User: An aspartate on a strand, paired with a nanobody arginine, marks this site on a bacterial nucleotidyltransferase domain-containing protein.

Target: MIDKKDILKIKEQIASQFPAQKIILFGSQATGKADNRSDVDLLVISPIKGKRRNLMVEMNRALDSLNYAFDIVILTLEEFEVDRVIPGTIARYASQEGRVIYECP

Starting nanobody: QVQLVESGGGLVQAGGSLRLSCAASGFTFSNYVMAWFRRAPGKEREFVAAIWRHGGLTYYADSVKGRFTISRDHAKNTVSLQMNSLRPEDTAVYYCAAAGYLPYNLAAEEEYSYWGQGTRVTVSA

Backbone model:
């Protein structure tokens, strides 16, 4: 299970280096079913310049100091607001079952 | 090369149960979202169920929710579909599918890069 200190570190590393608007922890870490080998699933709401995959790699590198494997899904705010009402999307799942760990006012 | 091989299909009476299995090879199984789709005679392929990388997130089509259960076994590199309370409308070829990186809509066929050949399920009245 990821602890509160590491959650604050995730927030700090992402918010300080990227124009992130919201970070939602989802998956097993959010539902309490995580074990020692569980990945940390993050939905990051952020503007995207260039290729989405490159941004995901950069965010993963920013979290390299933490002892977790991160699975980062990135959506723009517009994409998130459209998707969050559509059944089957990660945005909807994260909105309903996830835990918001960062939100820029 | 990536291979997805379905098994477990067959003939079953309405109200019965069947368990499908899909053996995956040729990729790092734990990094992929797995799903089941089905194609009924004369119809387009439709989403049935999906399971996220580590099994904690599942999503089901409304038509099967509460009757079907998707699961995955990382030690065996398999994904399974337990189908209970089967109806004649469940008659279809069932396909195992694997999504590449970062699927944003688990129910969208276009998100899945790898497909099995299918296993036939027939539910008799």
């Amino acid at each position: 299970m990821i602890d509160k200190k590491d959650i604050l570190k995730i927030k700090e590393q992402i918010a300080s280096q990227f124009p992130a608007q919201k970070i939602i922890l989802f998956g097993s870490q959010a539902t309490g079913k995580a074990d020692n080998r569980s990945d940390v699933d993050l939905l990051v709401i952020s503007p995207i310049k260039g290729k989405r995959r490159n941004l995901m790699v950069e965010m993963n590198r920013a979290l390299d100091s933490l002892n977790y494997a991160f699975d980062i899904v990135i959506l723009t705010l517009e994409e998130f607001e459209v998707d969050r009402v559509i059944p089957g999307t990660i945005a909807r799942y994260a909105s309903q079952e996830g835990r918001v760990i960062y939100e820029c006012p | 090369q990536v291979q997805l091989v379905e098994s477990g299909g067959g003939l079953v009476q309405a109200g019965g149960s069947l368990r499908l299995s899909c053996a995956a090879s040729g990729f790092t199984f734990s990094n992929y979202v797995m799903a089941w789709f089905r194609r009924a005679p004369g119809k387009e392929r439709e989403f049935v169920a999906a399971i996220w990388r580590h099994g904690g997130l599942t999503y089901y089509a409304d038509s099967v929710k509460g009757r079907f259960t998707i699961s995955r076994d990382h030690a065996k590199n398999t994904v399974s579909l337990q189908m209970n309370s089967l109806r004649p409308e469940d008659t279809a070829v069932y396909y195992c599918a694997a999504a590449g990186y970062l699927p944003y809509n688990l129910a969208a066929e276009e998100e899945y890069s790898y497909w099995g050949q299918g296993t036939r399920v027939t539910v008799s009245a």

How should I read the replacements?

Advisor: Every structure and every shift in binding is computed, with no measurement to confirm it. Numbering is sequential along each chain. Replaced residues are the binder's, and the partners they touch are the target's.

User: Arg53→Tyr removes that CDR2 arginine's salt bridge to target Asp71. Is the variant a stronger binder than the start, or a weaker one?

Advisor: A weaker one, by prediction. No reliable pose emerges, but losing the charge pair is a plausible cause.

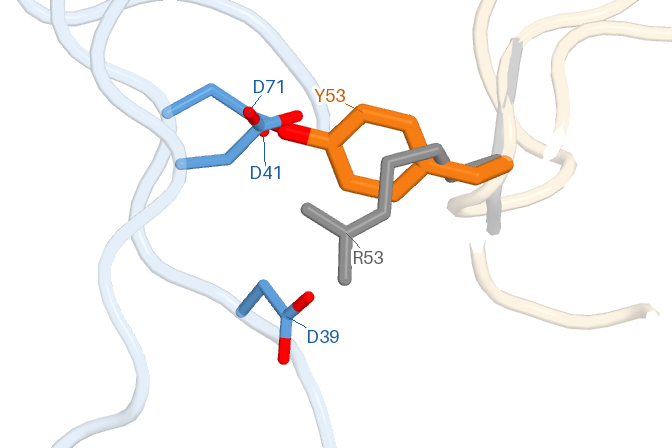
Arg53→Tyr laid onto the earlier pose, with the old side chain gray, the new one orange, and target Asp39, Asp41 and Asp71 blue. Only one of the repeated predictions is pictured each time, with dashes for its possible hydrogen bonds; the description keeps to bonds found in a majority of the models.

User: In CDR3, Asn105 rests against target Thr89. Does Asn105→Lys hold on more tightly?

Advisor: Seemingly not; its predicted grip loosens. The variant cannot be placed with confidence, so the reason stays open.

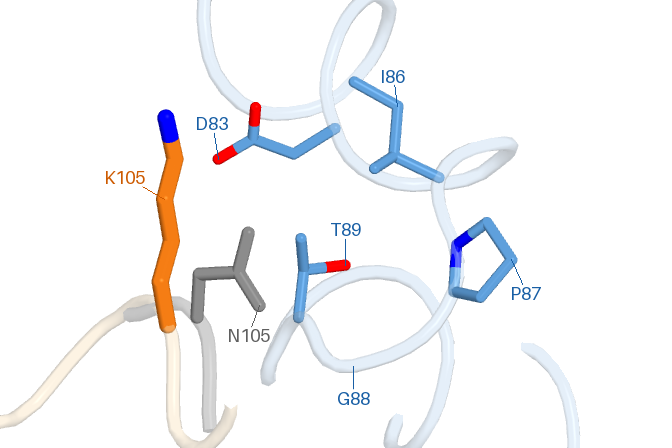
Asn105→Lys near target Asp83, Gly88 and Thr89.

User: Tyr104 in CDR3 touches target Arg52, Val73 and Leu75 and hydrogen-bonds to the Ile74 backbone. Does Tyr104→Arg push affinity up or down?

Advisor: Up, as modelled, and it is carried forward. Arginine keeps the main-chain bond to Ile90 and forms salt bridges with Glu79 and Asp83. Reaching both helix acids probably outweighs sitting near the positive target Arg52.

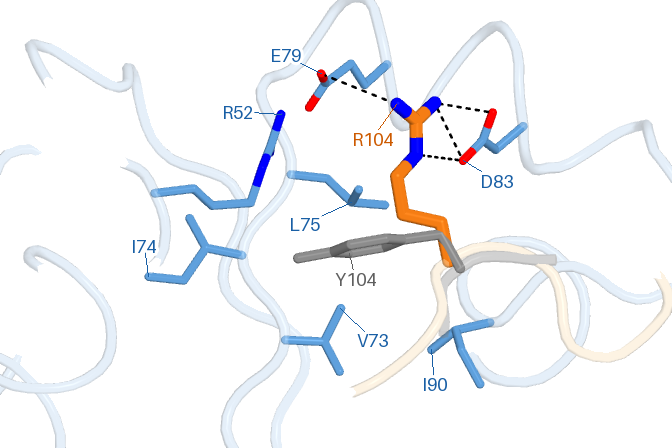
Tyr104→Arg among target Arg52, Leu75, Glu79 and Asp83.

User: Leu57 in CDR2 contacts target Tyr93, and Leu106 in CDR3 contacts Gly88 and Ile90. Is Leu57→Met/Leu106→Trp stronger or weaker than the best design so far?

Advisor: Far weaker in the predictions. Methionine adds contacts with Phe26 and Gly27, while tryptophan keeps leucine's partners. These contacts don't explain the drop, and neither replacement can be blamed alone.

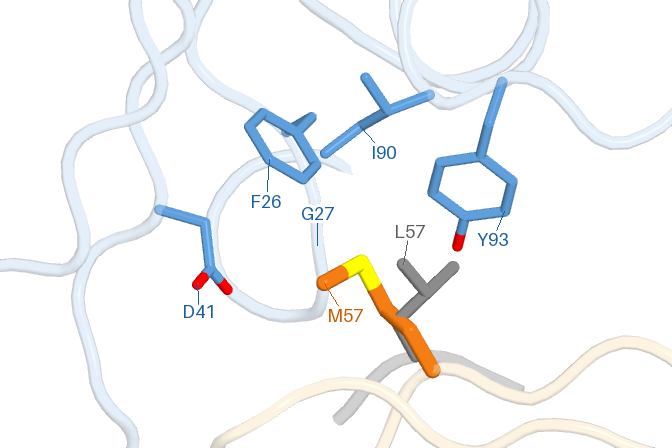
Leu57→Met beside target Phe26, Gly27 and Tyr93.

User: His54 in CDR2 hydrogen-bonds to target Asp39. Does His54→Arg tighten the hold?

Advisor: Seemingly not; the computed grip stays similar, so histidine remains. A salt bridge to Asp39 replaces the hydrogen bond, perhaps an even trade once the cost of shedding water is paid.

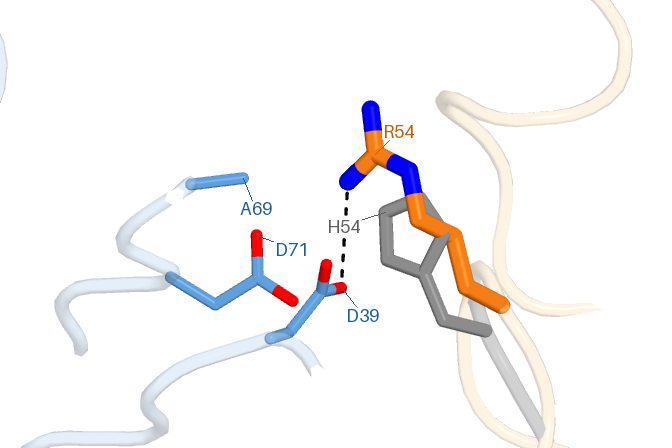
His54→Arg near target Asp39 and Asp71.

User: Trp52 in CDR2 hydrogen-bonds to target Asp41 and Asp71 and lies against Val73 and Ile90. Which way does Trp52→Tyr move affinity?

Advisor: Down, by prediction. Tyrosine still touches both aspartates and Ile90, but loses the hydrogen bonds and the Val73 contact. The larger indole seems better shaped for this mixed acidic and greasy surface.

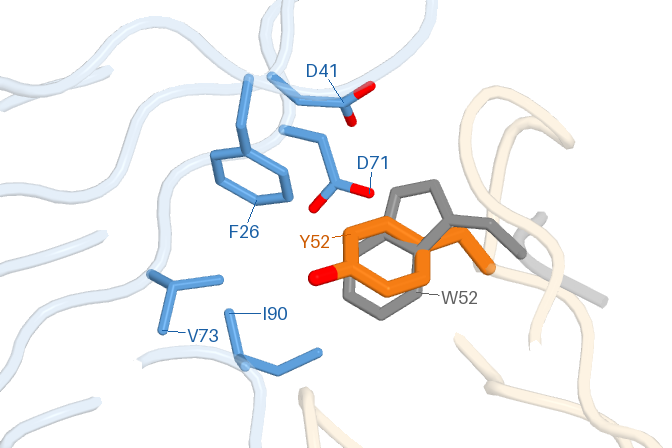
Trp52→Tyr among target Asp41, Asp71, Val73 and Ile90.

User: Asn105 now lies along target Gly88 and Thr89. Does Asn105→Thr make a stronger or a weaker binder?

Advisor: A much weaker one is predicted, with no trustworthy pose. Threonine branches close to the backbone, which might disturb the shape of CDR3.

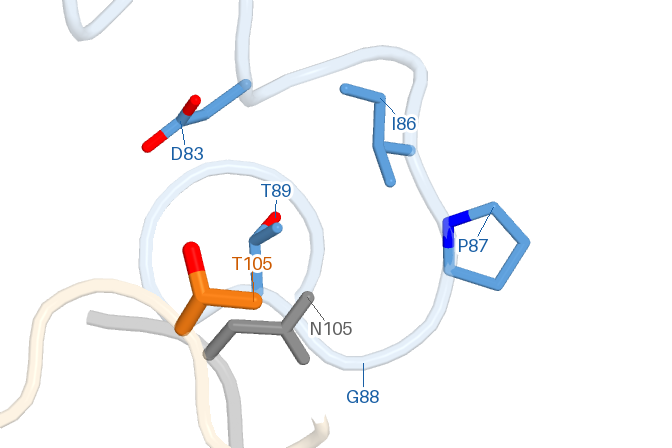
Asn105→Thr beside target Pro87, Gly88 and Thr89.

User: Tyr101 in CDR3 grazes target Arg52 and Arg53, while binder Arg104 bridges Glu79 and Asp83. Does Tyr101→Trp/Arg104→Lys grip more tightly?

Advisor: Seemingly not; the modelled grip loosens sharply. Tryptophan settles against target Arg53 and Met56, and lysine pairs with Glu79 but misses Asp83. Lysine's shorter reach may matter, though this step doesn't isolate it.

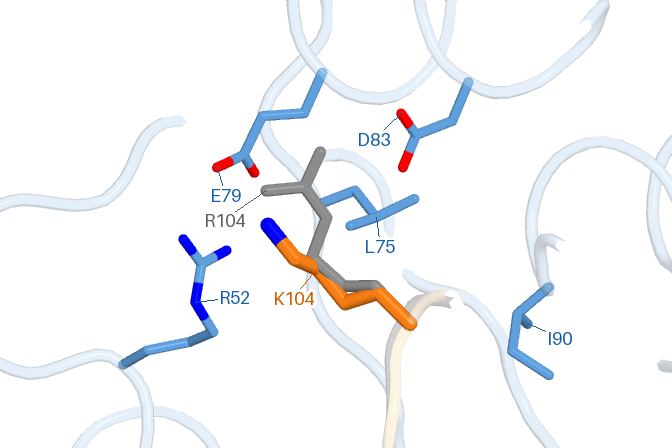
Arg104→Lys near target Leu75, Glu79 and Asp83.

User: Arg53→Ile/Leu106→Phe changes the binder's salt bridge partner for Asp71 and its leucine against Ile90. Does affinity rise or fall?

Advisor: It is expected to fall steeply, and the pose is uncertain. The lost charge could contribute, as could the extra bulk at 106.

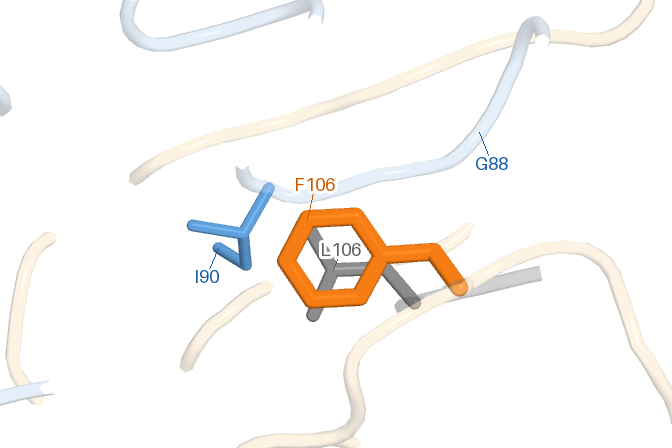
Leu106→Phe beside target Gly88 and Ile90.

User: Leu102 in CDR3 leans on target Asp71 and Val73. Which describes Leu102→Gln, stronger or weaker?

Advisor: Stronger, as computed, and it joins the best design so far. Glutamine still touches Val73 and adds a hydrogen bond to the Ile74 backbone. Its amide probably satisfies a polar group on the strand that leucine cannot.

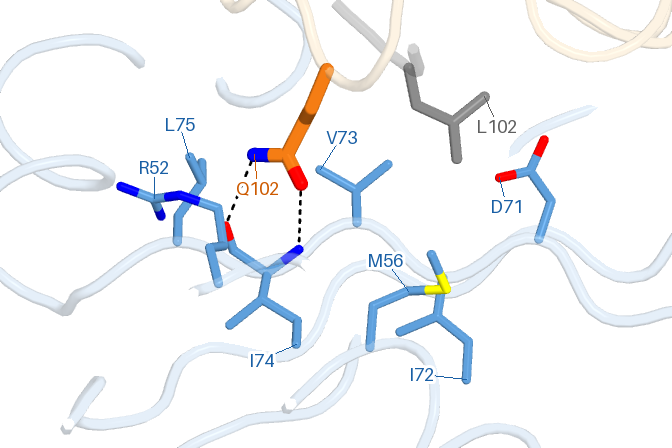
Leu102→Gln along target Asp71, Val73 and Ile74.

User: Gln102→Trp/Arg104→Tyr replaces that amide and the arginine facing target Glu79 and Asp83. Is the hold any tighter?

Advisor: Seemingly not; the predicted hold is far looser, with no dependable pose. Giving up both sets of polar contacts is a likely cause, though their shares are unknown.

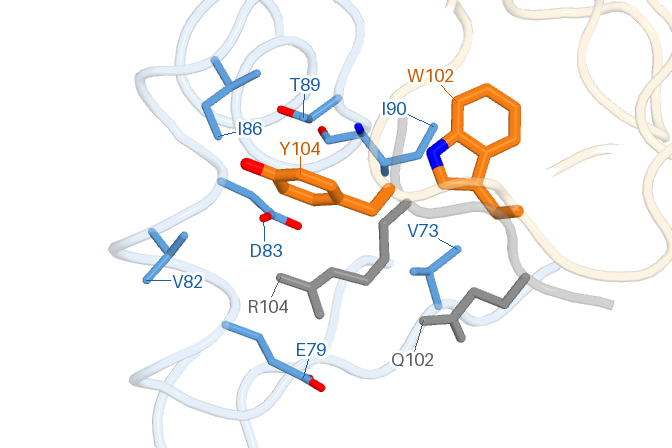
Gln102→Trp/Arg104→Tyr laid onto the earlier pose, near target Val73, Glu79 and Asp83.

User: Pro103 in CDR3 only brushes target Ile90. Does Pro103→Ile send affinity up or down?

Advisor: Up, by prediction, so it is kept. Isoleucine merely skims Val73 and Ile90, but neighbouring Gln102 trades its Val73 contact for target Arg52 and gains a hydrogen bond to the Ile72 backbone. The benefit may be indirect, with the loop settling differently once proline's constraint is gone.

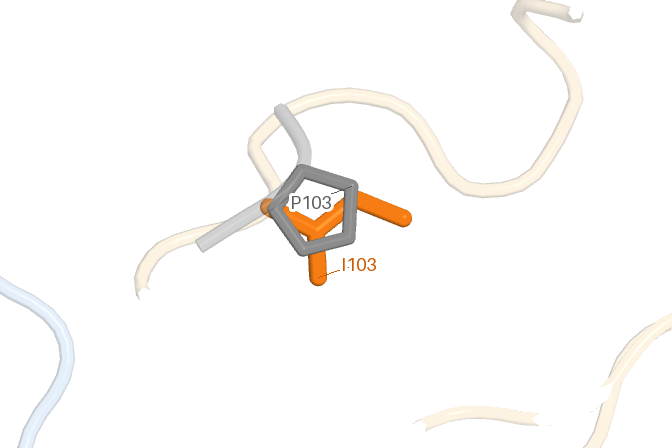
Pro103→Ile, with no target residue close enough to draw.

User: Trp52 spans target Phe26, Asp41, Asp71, Val73 and Ile90, and His54 touches Asp39. Is Trp52→Val/His54→Arg stronger or weaker?

Advisor: Far weaker, as modelled. Valine makes no lasting contact, while arginine pairs with Asp39. Since His54→Arg alone is about neutral in an earlier step, the missing indole is the likelier cause.

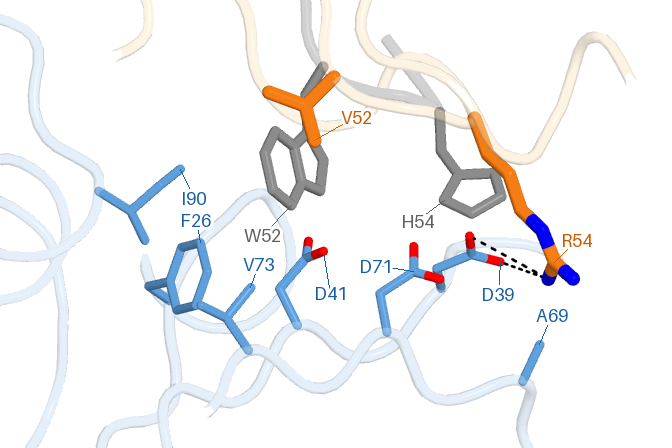
Trp52→Val/His54→Arg among target Phe26, Asp39, Asp41 and Asp71.

User: Does His54→Lys, at that same contact with target Asp39, hold on more tightly?

Advisor: Seemingly not; the expected grip is similar, and histidine stays. Lysine forms a salt bridge with Asp39 as arginine does, suggesting that positive charge here buys little.

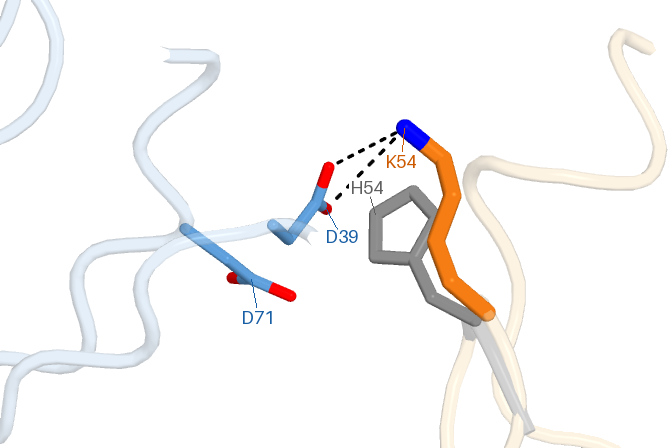
His54→Lys near target Asp39 and Asp71.

User: Tyr101 now rests on target Arg53 and Met56. Does Tyr101→Phe raise or lower affinity?

Advisor: Neither, it seems from the predictions, so it isn't kept. Phenylalanine lies against target Arg52 and Arg53, and the hydroxyl appears dispensable.

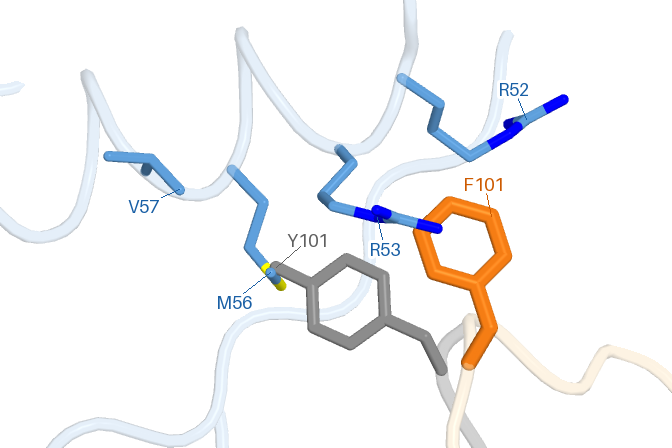
Tyr101→Phe beside target Arg52, Arg53 and Met56.

User: Asn105→Gln lengthens the side chain touching target Thr89. Stronger or weaker?

Advisor: Much weaker, as computed. Glutamine still touches Thr89, so the contacts offer no explanation. With lysine and threonine also losing ground, asparagine's exact geometry may support the loop.

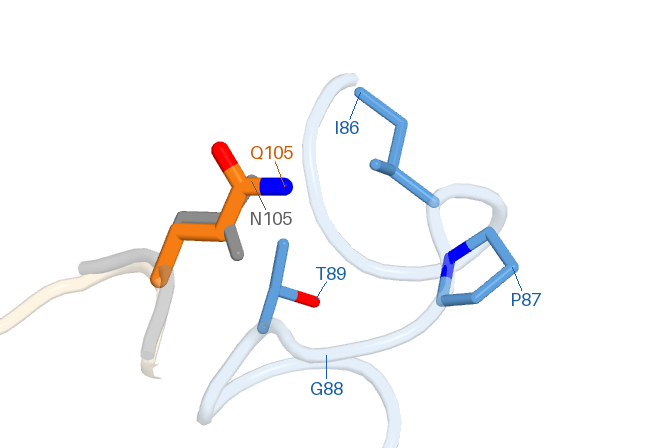
Asn105→Gln near target Gly88 and Thr89.

User: His54→Asn/Tyr101→Gly changes the histidine on target Asp39 and the ring on target Arg53 and Met56. Does the grip tighten?

Advisor: Seemingly yes, in the predictions, and both are carried forward. Asparagine keeps the Asp39 contact and hydrogen-bonds to Asp41, while glycine has no stable partner. The new bond or a freer CDR3 could be responsible; this step cannot separate them.

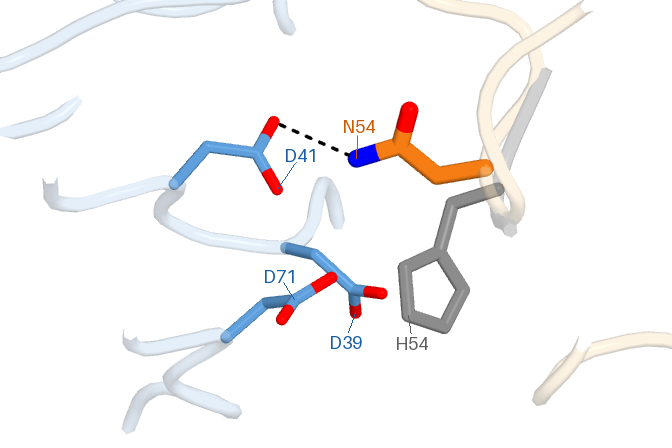
His54→Asn among target Asp39, Asp41 and Asp71.

User: Binder Arg53 still pairs with target Asp71. On this background, does Arg53→Tyr push affinity up or down?

Advisor: Down, by prediction. Tyrosine hardly reaches Asp71, and the hydrogen bonds from Trp52 to Asp71 and from Gln102 to Ile72 disappear. The salt bridge may help hold nearby contacts in place.

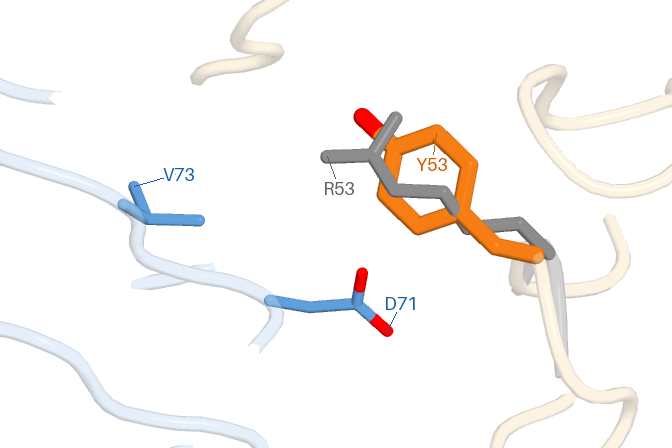
Arg53→Tyr near target Asp71 and Val73.

User: Gln102 touches target Arg52 and bonds to the backbone of Ile72 and Ile74. Is Gln102→Ser a stronger binder or a weaker one?

Advisor: A weaker one, as modelled. Serine loses both bonds and only grazes target Arg52. It is polar, but apparently too short to reach the strand.

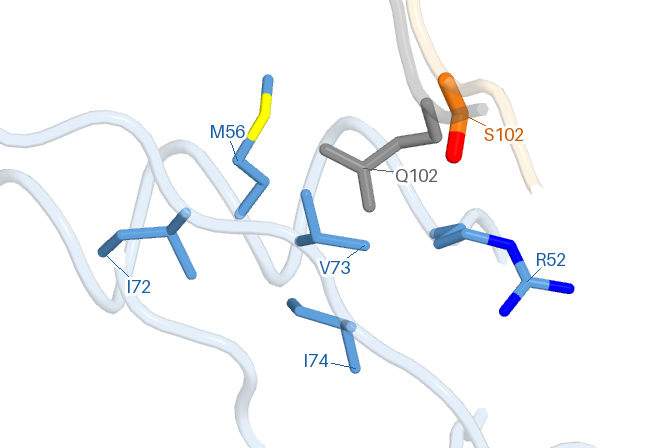
Gln102→Ser beside target Arg52, Ile72 and Ile74.

User: Which design ranks best overall?

Advisor: The one carrying His54→Asn/Tyr101→Gly/Leu102→Gln/Pro103→Ile/Tyr104→Arg. It is predicted to bind far better than the start, with a confidently modelled interface.

Its sequence: QVQLVESGGGLVQAGGSLRLSCAASGFTFSNYVMAWFRRAPGKEREFVAAIWRNGGLTYYADSVKGRFTISRDHAKNTVSLQMNSLRPEDTAVYYCAAAGGQIRNLAAEEEYSYWGQGTRVTVSA

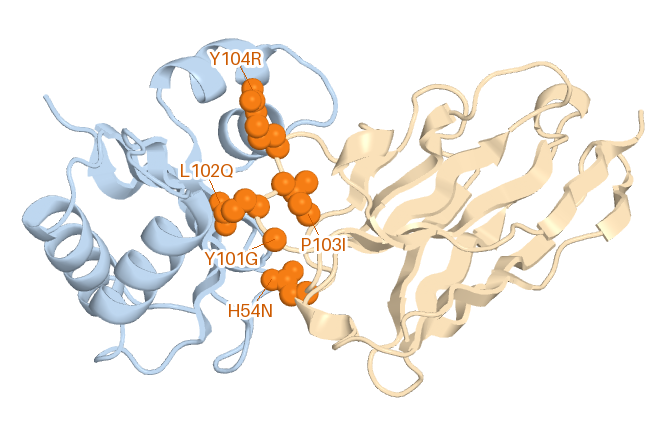
The whole complex, with the target pale blue, the binder pale orange and the side chains that differ from the start as orange spheres.

User: What does this target want from a binder?

Advisor: In CDR2, the predictions favor tryptophan at 52 to cover hydrophobic residues while bonding to target Asp41 and Asp71, and arginine at 53 to pair with Asp71. A small amide suits 54, at least alongside glycine at 101. Binder Leu57 lies against Phe26 and Tyr93, and Tyr59 bonds to the Gly88 backbone, though neither is tested alone.

In CDR3, they favor glutamine at 102 to reach the strand's backbone, isoleucine over proline at 103, and arginine at 104 to span target Glu79 and Asp83. Asparagine at 105 and leucine at 106 follow the target from Gly88 to Ile90.

They argue against shrinking 52, removing the charge at 53, shortening 102 or replacing Asn105. Aromatics at 106 are suspect, though seen only in paired replacements. Positive charge appears to pay at 53 and 104, but at 54 even a new salt bridge brings no predicted gain.